# Mutating a nanobody against the hydrolase NEQ378

The target is the UPF0173 metal-dependent hydrolase NEQ378 from Nanoarchaeum equitans.

Target sequence: MKIKYMGHSAFIIEHKNRLIIDPYIETIPEVDYVLVTHAHNDHFGNTIEIAKKNNAKVISIYEIAEFVKQFNIESIGMNFGGTIDIGEKVSLVPAVHSSTLYYNGKAYPLGNPGGFVIKGNKTIYHAGDTMVFKDMELIGELFKIDVALLPIGGVFTMDIDQALKAIDLLKPKIVIPMHYNTWPIIKADPYEFKRKAEEKGVEAIVLNKDEEIDL

Starting nanobody, numbered sequentially rather than by an antibody scheme: AVQLQASGGGFVQPGGSLRLSCAASGFTISEYIMGWFRQAPGKEREFVSAIEQVISRTYYADSVKGRFTISRDNSKNTVYLQMNSLRAEDTATYYCAALSAPFDIESSEYDYWGQGTQVTVSS

Predicted complex (target, then binder):
């Protein structure tokens, strides 16, 4: 199972299928599915173009899945607590955030924000955008998380201190920071996060854009 | 110090064209949403166009769609507004601005503002 960092909160996960999550990128990689944690423009990103070019299905909360149908994009709408099997098991879990897309001069509230748990031969948790919240403990109990992808940029999401607390709740084997240094307002030192996570006994990997790891 | 320098304004007849430029210094425009706003005398400043930082997605006010085109050149740290089919109601001072996060792109809540450049469309 491979994880490739595409910048900000965008990841390509390759197992039986190629999945891209939160594709805030200019490129159009080859993928089978596009996963969207919530509707904000820096996560919904290039979903329309990527899905059309690849004939890829969009997997998201019901409202986002319905929104993309107007572009002749096939979608699978989910809600919290649901799991689908596409070769990998994909579960939608809560996040504490908001979910509005600004598109063509209009604001579209598109359901509630979430995260994904992707189970192949390893289990990956993508938190989306969130504060730390107590039910992360339940997510950790329900899923044996091998890799957690956690925002650390602050302001709109967990900062480093909150992400370290999320580690205590989720109990992942590996943590990868995301959603930092994309803009001046969300500056964070990923190596401070790495050092502090490793003091807790959790492996932390800082990926640069286009870097990948094999699990 | 962040500075935005708008230029390219002038006098033009209805149906004519102008190209505005906004040169940025003190920051990299590819890290910001870059926008154009305009203000006519006695009116509130209004949104005209914007281009996103990471994925060059563009936004236009309804009044300018199909006539105006926003673009940028990251190598010159400059954003442009190509204005075609100009009308008397396009007469305004045009301002460029930079926004640090892609939330309310069409609001006047941008973080940095340039000096304006005057566009006058004579009727």

All structures and binding changes here are computed predictions, not laboratory measurements.

## Trial 1: I55P and A101G

With I55P in CDR2 and A101G in CDR3, predicted affinity rises. The binder's I55 lay against target Y24, I25, E26 and G45, whereas proline keeps only E26. A101 rested on target F156 and W183, while glycine just grazes W183 and I185.

Elsewhere, binder E52 now meets target Y24, Y59 meets target N41, and K65 hydrogen-bonds to target N104, although F103 leaves target F156. The smaller residues may let the nanobody settle differently, but this trial cannot divide the credit. Both mutations enter the baseline, the design on which the next trial builds.

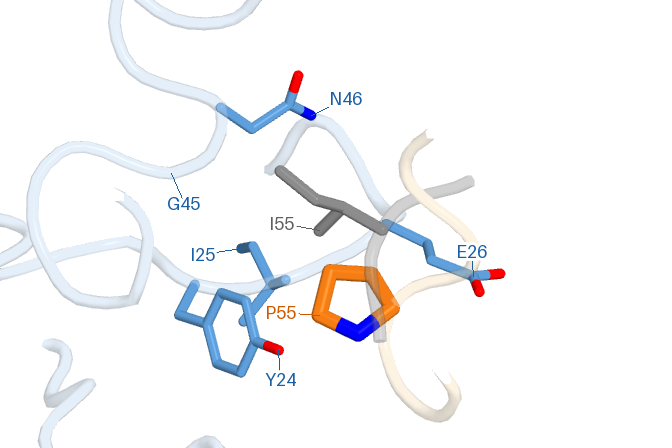
Binder I55P beside target Y24, I25, E26 and G45, with the old side chain gray, the new one orange and target residues blue. Each close-up shows one of several predicted models, with close polar atoms joined by dashes; only those that persist from model to model count as bonds in the text.

## Trial 2: P102L

The CDR3 mutation P102L makes predicted affinity fall sharply. Proline sat against target F156 and W183, and with leucine the nanobody has no reliable placement. Both residues are nonpolar, so what matters is probably proline's compact ring, which fits well against aromatic faces and restrains the loop's backbone. The baseline keeps P102.

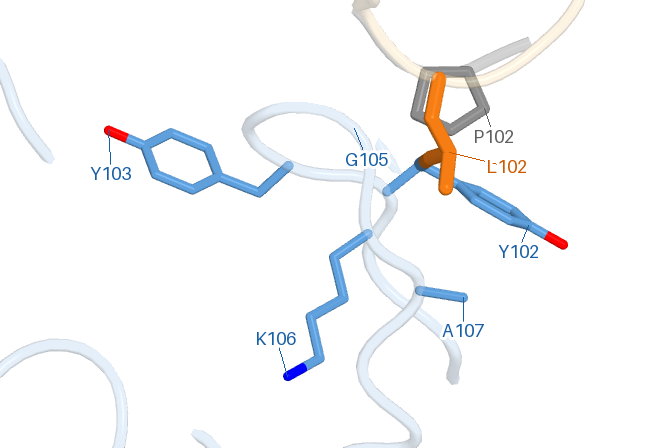
Binder P102L near target Y102, Y103 and K106, with the old binder overlaid on the new pose.

## Trial 3: G101A

G101A restores the starting residue in CDR3, and the modelled interface deteriorates badly. Glycine only brushed target W183 and I185, yet adding a methyl group leaves the binding mode uncertain.

This isolates one of the first two mutations: with P55 present, G101 matters, and it stays. Its sparse contacts do not explain why, though glycine may allow a backbone turn or close approach that this arrangement needs.

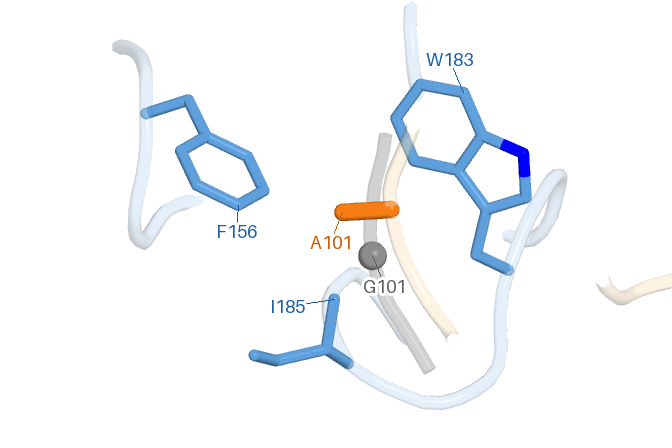
Binder G101A with target F156, W183 and I185.

## Trial 4: R57S and S100V

Carrying R57S in CDR2 and S100V in CDR3, the nanobody is expected to be a much weaker binder. R57 hydrogen-bonded to the backbone of target G45. S100 lay against target P184 and formed a backbone-to-backbone hydrogen bond with target I185.

No dependable pose emerges for the mutant. Serine lacks arginine's reach, and branched valine could crowd the paired backbones, so either change might be responsible. Neither is kept.

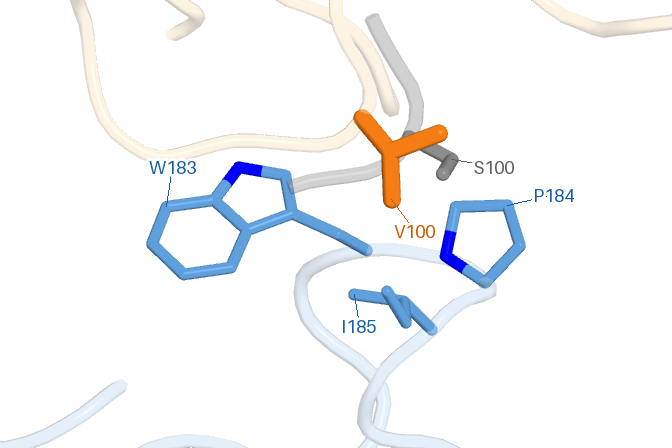
Binder S100V with target W183, P184 and I185.

## Trial 5: S100L

S100L is tried alone, and predicted affinity drops steeply. Serine's contact with target P184 and backbone bond to I185 give way to an uncertain pose. Leucine might seem a natural partner for these nonpolar residues, but where two backbones come close enough to bond, there may be little room for a large side chain. The baseline is unchanged.

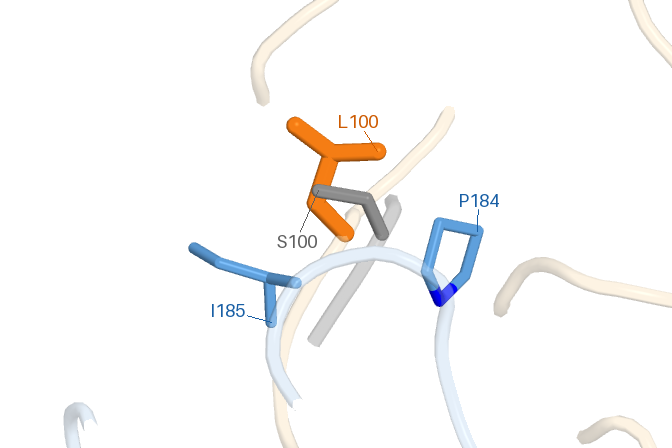
Binder S100L beside target P184 and I185.

## Trial 6: P102Y

With P102Y in CDR3, the modelled interface deteriorates severely. Tyrosine could in principle stack on target F156 and W183, where proline sat, but no convincing complex forms. An aliphatic and an aromatic replacement have now fared alike, which suggests that size or loop shape counts for more than added surface. Proline stays.

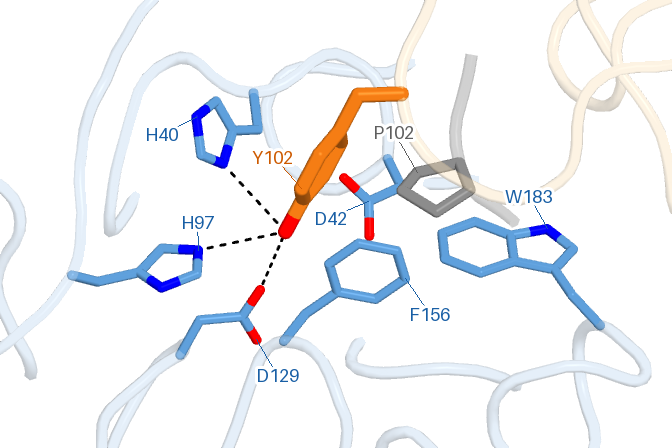
Binder P102Y among target H40, D42, H97, D129, F156 and W183.

## Trial 7: S100A

After the CDR3 mutation S100A, predicted affinity rises slightly. Alanine preserves both the contact with target P184 and the backbone bond to I185, while binder E31 in CDR1 gains a salt bridge to target K187.

Removing the hydroxyl plausibly suits this nonpolar spot without adding bulk, though the small gain could also reflect the new charge pair. A100 joins the baseline.

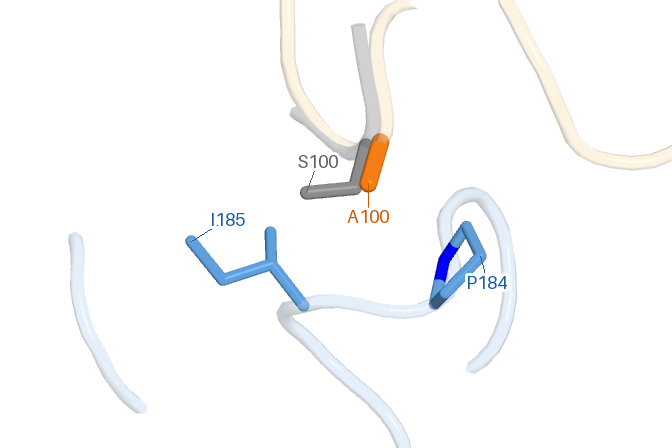
Binder S100A beside target P184 and I185.

## Trial 8: R57N and A100Y

Pairing R57N in CDR2 with A100Y in CDR3 lowers predicted affinity greatly. In the baseline, R57 bonds to the backbone of target G45 and A100 engages target P184 and I185. The mutant cannot be placed with confidence.

Tyrosine fits the pattern of excess bulk at position 100. Asparagine may also be too short to reach target G45, but its effect is not separated here. Both are discarded.

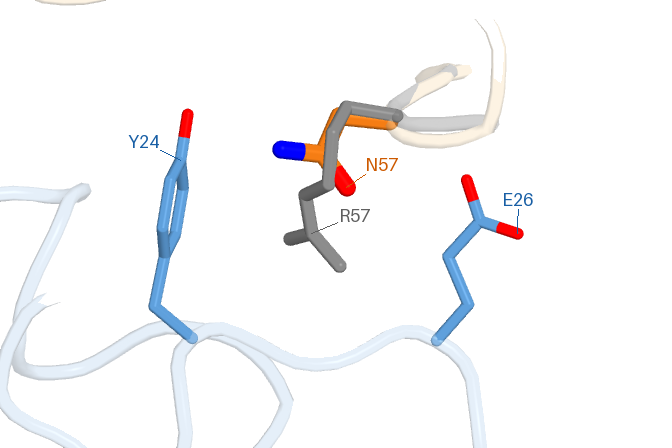
Binder R57N near target Y24 and E26, with the old binder overlaid on the new pose.

## Trial 9: E52L and Y59T

Two CDR2 mutations, E52L and Y59T, give what is expected to be a far weaker binder. E52 touched and hydrogen-bonded to target Y24, while Y59 bonded to target N41 and leaned on target Y102.

The new pose is too uncertain to read. Leucine's side chain cannot hydrogen-bond, and threonine has neither tyrosine's length nor its ring, so either loss could matter. The baseline stands.

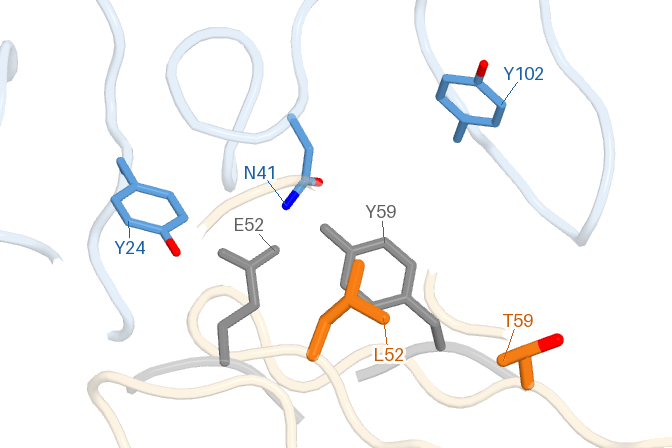
Binder E52L and Y59T with target Y24, N41 and Y102.

## Trial 10: V54Y and G101V

When V54Y in CDR2 accompanies G101V in CDR3, predicted affinity falls a long way. V54 lightly touched target Y24 and E26, as G101 did target W183 and I185, and the mutant has no well-defined placement. Since even alanine was poorly tolerated at 101, valine there is the likelier cause, although V54Y cannot be cleared. Neither is carried forward.

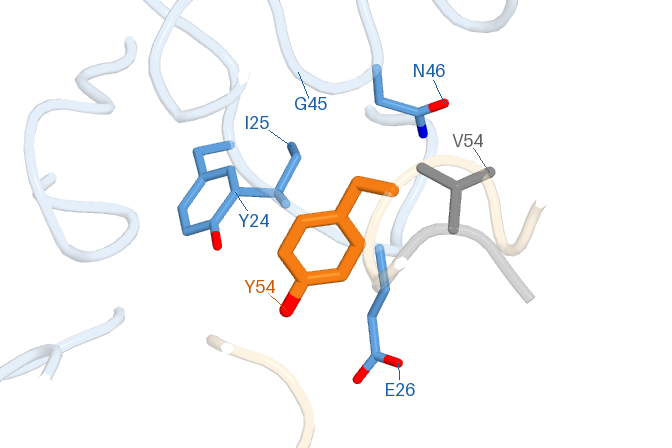
Binder V54Y near target Y24, I25, E26 and G45, with the old binder superimposed on the new pose.

## Trial 11: A100V and P102V

A100V and P102V place two valines in CDR3, and the modelled interface deteriorates drastically. The original pair covered target P184, I185, F156 and W183; no trustworthy contacts can be assigned to the replacements. Valine branches next to the backbone, which may crowd position 100, and it cannot supply proline's ring at 102. The baseline retains both original residues.

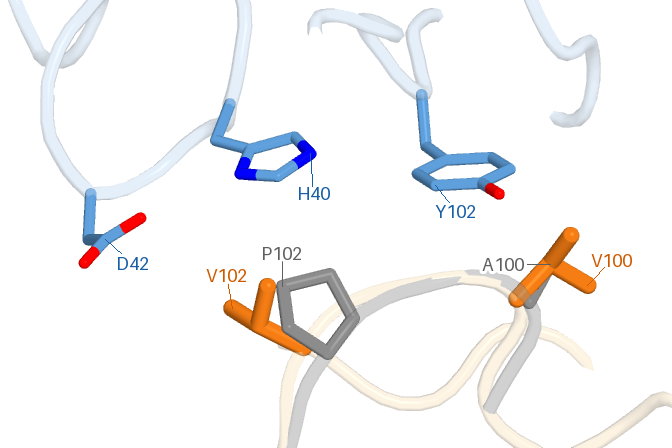
Binder A100V and P102V near target H40, D42 and Y102, with the old binder overlaid on the new pose.

## Trial 12: V54I and A100I

The combination of V54I in CDR2 and A100I in CDR3 is expected to bind much more weakly. V54 skimmed target Y24 and E26, and A100 lay close against target P184 and I185, but the mutant's position is unresolved. Position 54 gains just one carbon, so suspicion falls mainly on the bulk at 100, without this pair proving it. Both are dropped.

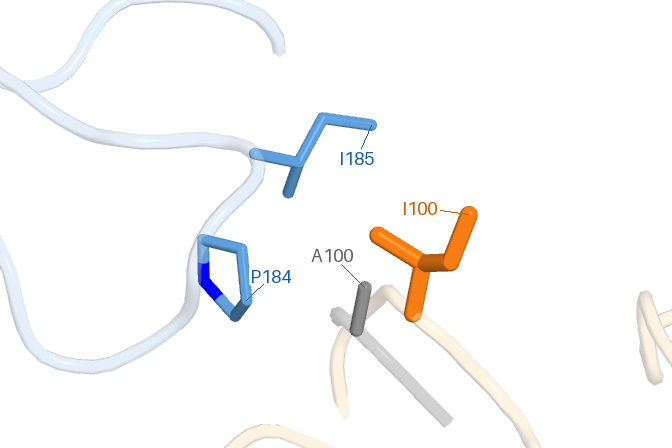
Binder A100I beside target P184 and I185.

## Trial 13: S56H

S56H in CDR2 leaves predicted affinity about level. Serine made only a glancing contact with target E26, and histidine forms a hydrogen bond to it. Binder G101 also gains a backbone bond to target W183, while Y59 loses its contact with target Y102.

These changes may offset one another, and a new hydrogen bond often adds little when it replaces bonds to water. The baseline keeps serine.

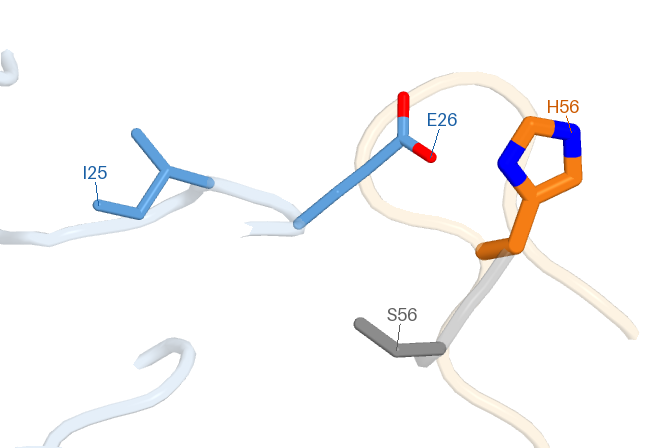
Binder S56H with target I25 and E26.

## Trial 14: A100I and F103W

With A100I and F103W together in CDR3, predicted affinity falls. A100 held target P184 and I185, and F103 rested on target Y102; the mutant lacks a credible pose. Tryptophan preserves aromatic character, but it arrives with another large residue at 100, so its own effect remains unknown. Neither mutation is adopted.

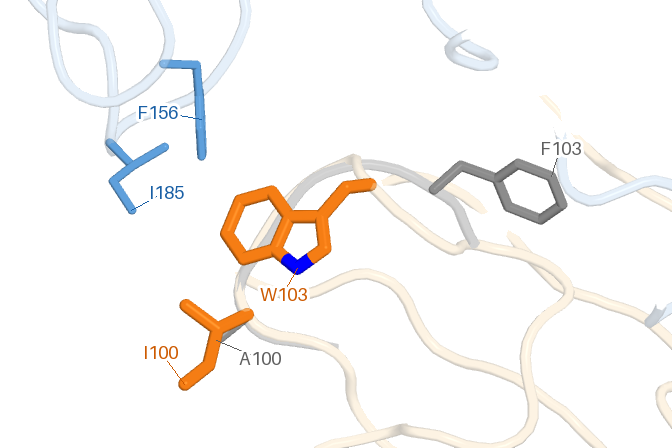
Binder A100I and F103W near target F156 and I185, with the old binder superimposed on the new pose.

## Trial 15: E52W

The CDR2 mutant E52W is expected to be a weaker binder. Tryptophan spreads across target Y24, N41, D42 and W183, but gives up glutamate's hydrogen bond to Y24. Binder Q53 gains a backbone bond to target Y24 and a contact with W183, and K65 shifts its bond to the backbone of target N104.

Meanwhile, binder A100 loses its backbone bond to target I185, and F103 parts from target Y102. The large ring seems to gain local contact at the cost of CDR3's fit. E52 remains.

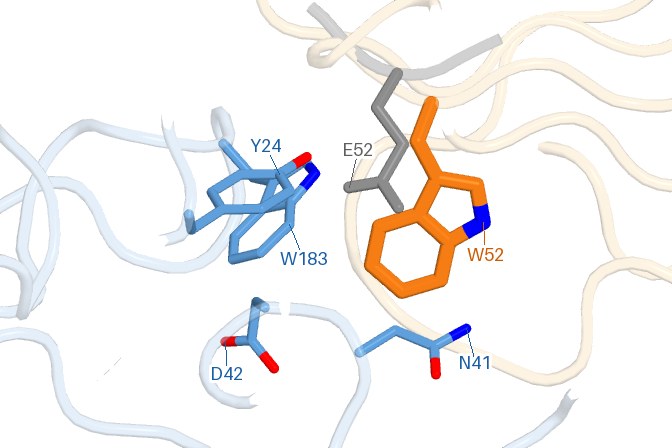
Binder E52W with target Y24, N41, D42 and W183.

## Trial 16: Q53L

With Q53L in CDR2, the modelled interface improves. Glutamine only grazed target Y24, T182 and W183, whereas leucine settles against T182 and W183. A nonpolar side chain of similar size probably suits the threonine methyl and tryptophan ring better than an amide that needs hydrogen-bond partners. L53 becomes part of the baseline.

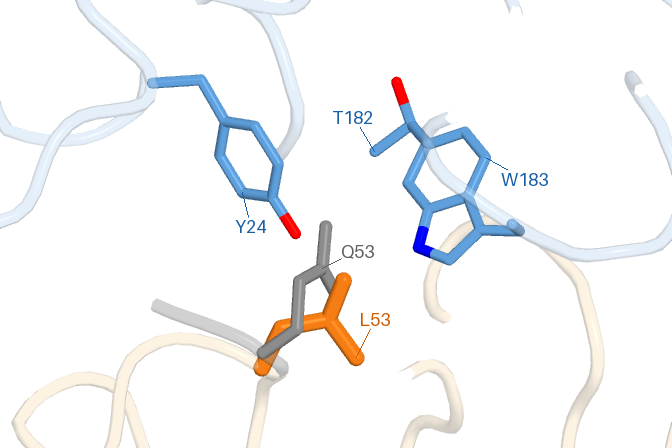
Binder Q53L with target Y24, T182 and W183.

## Trial 17: I105V

I105V removes one carbon from a CDR3 side chain, and predicted affinity rises. Both isoleucine and valine lie against target Y102, so the contacts do not explain the gain. The shorter residue may simply fit beside the ring with less strain. V105 is carried forward.

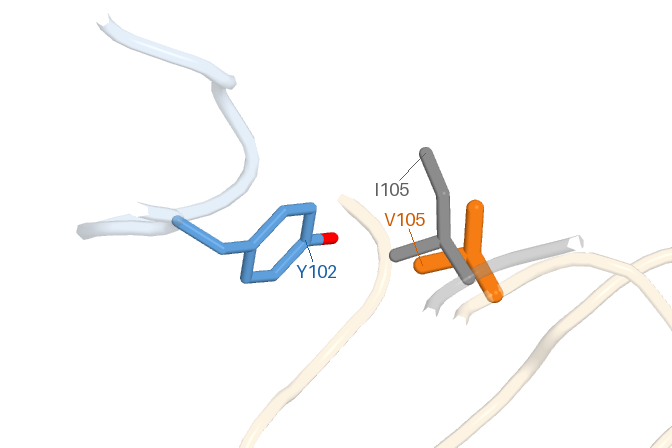
Binder I105V beside target Y102.

## Trial 18: Y32I and E52F

Combining Y32I in CDR1 with E52F in CDR2 sends predicted affinity far down. The nanobody adopts a different pose: residue 32 moves from target P184 to W183, and residue 52 trades its hydrogen bond with target Y24 for contact with N41. This agrees with the other hydrophobic replacements of E52, although Y32I may contribute too. The baseline is unchanged.

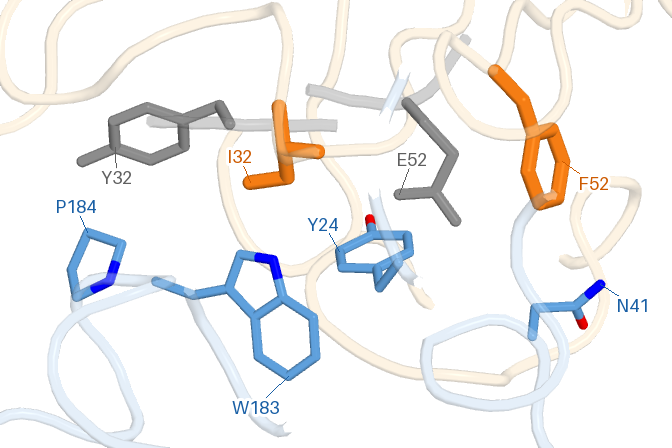
Binder E52F and Y32I with target Y24, N41, W183 and P184.

## The final design

The best design overall comes from trial 17 and carries Q53L, I55P, S100A, A101G and I105V. Its predicted affinity is far above that of the start, and its interface is modelled with moderate confidence.

Final sequence: AVQLQASGGGFVQPGGSLRLSCAASGFTISEYIMGWFRQAPGKEREFVSAIELVPSRTYYADSVKGRFTISRDNSKNTVYLQMNSLRAEDTATYYCAALAGPFDVESSEYDYWGQGTQVTVSS

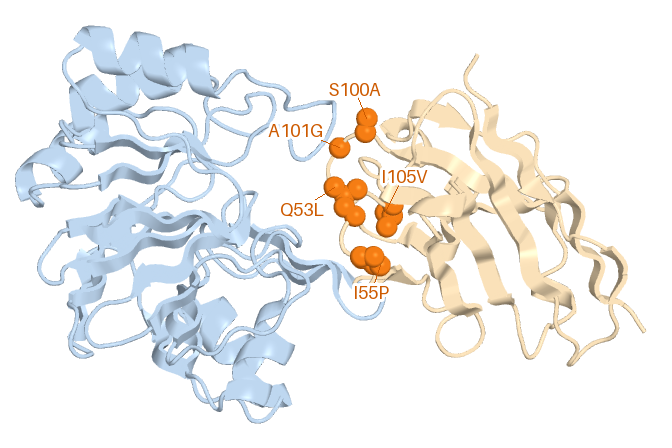
The whole final complex, with the target pale blue, the binder pale orange and side chains that differ from the start as orange spheres.

## What this target wants from a binder

The predictions favor a compact CDR3 against target F156 and W183 to I185. Binder position 100 does best small, with alanine slightly ahead of serine and its backbone bonded to target I185. Glycine is preferred at 101 and proline at 102. Around this patch, leucine at binder position 53 covers target T182 and W183, Y32 rests on target P184, and E31 pairs with target K187.

Target Y102 offers another nonpolar surface, met by binder Y59, F103 and residue 105, where valine is favored over isoleucine. The framework helps here, with hydrogen bonds from the Y60 backbone to target Y102 and from K65 to target N104.

The polar contacts of CDR2 link E52 to target Y24, S56 to target E26, and R57 to the backbone of target G45. Glutamate at 52 has the clearest support, while histidine does about as well as serine at 56. R57 and Y59 are sensible to retain, though neither is tested alone.

The predictions argue against large or branched residues at 100, any side chain at 101, replacing P102, and exchanging E52 for a hydrophobic residue. They favor modest changes that refine the fit while preserving CDR3's close approach to the target.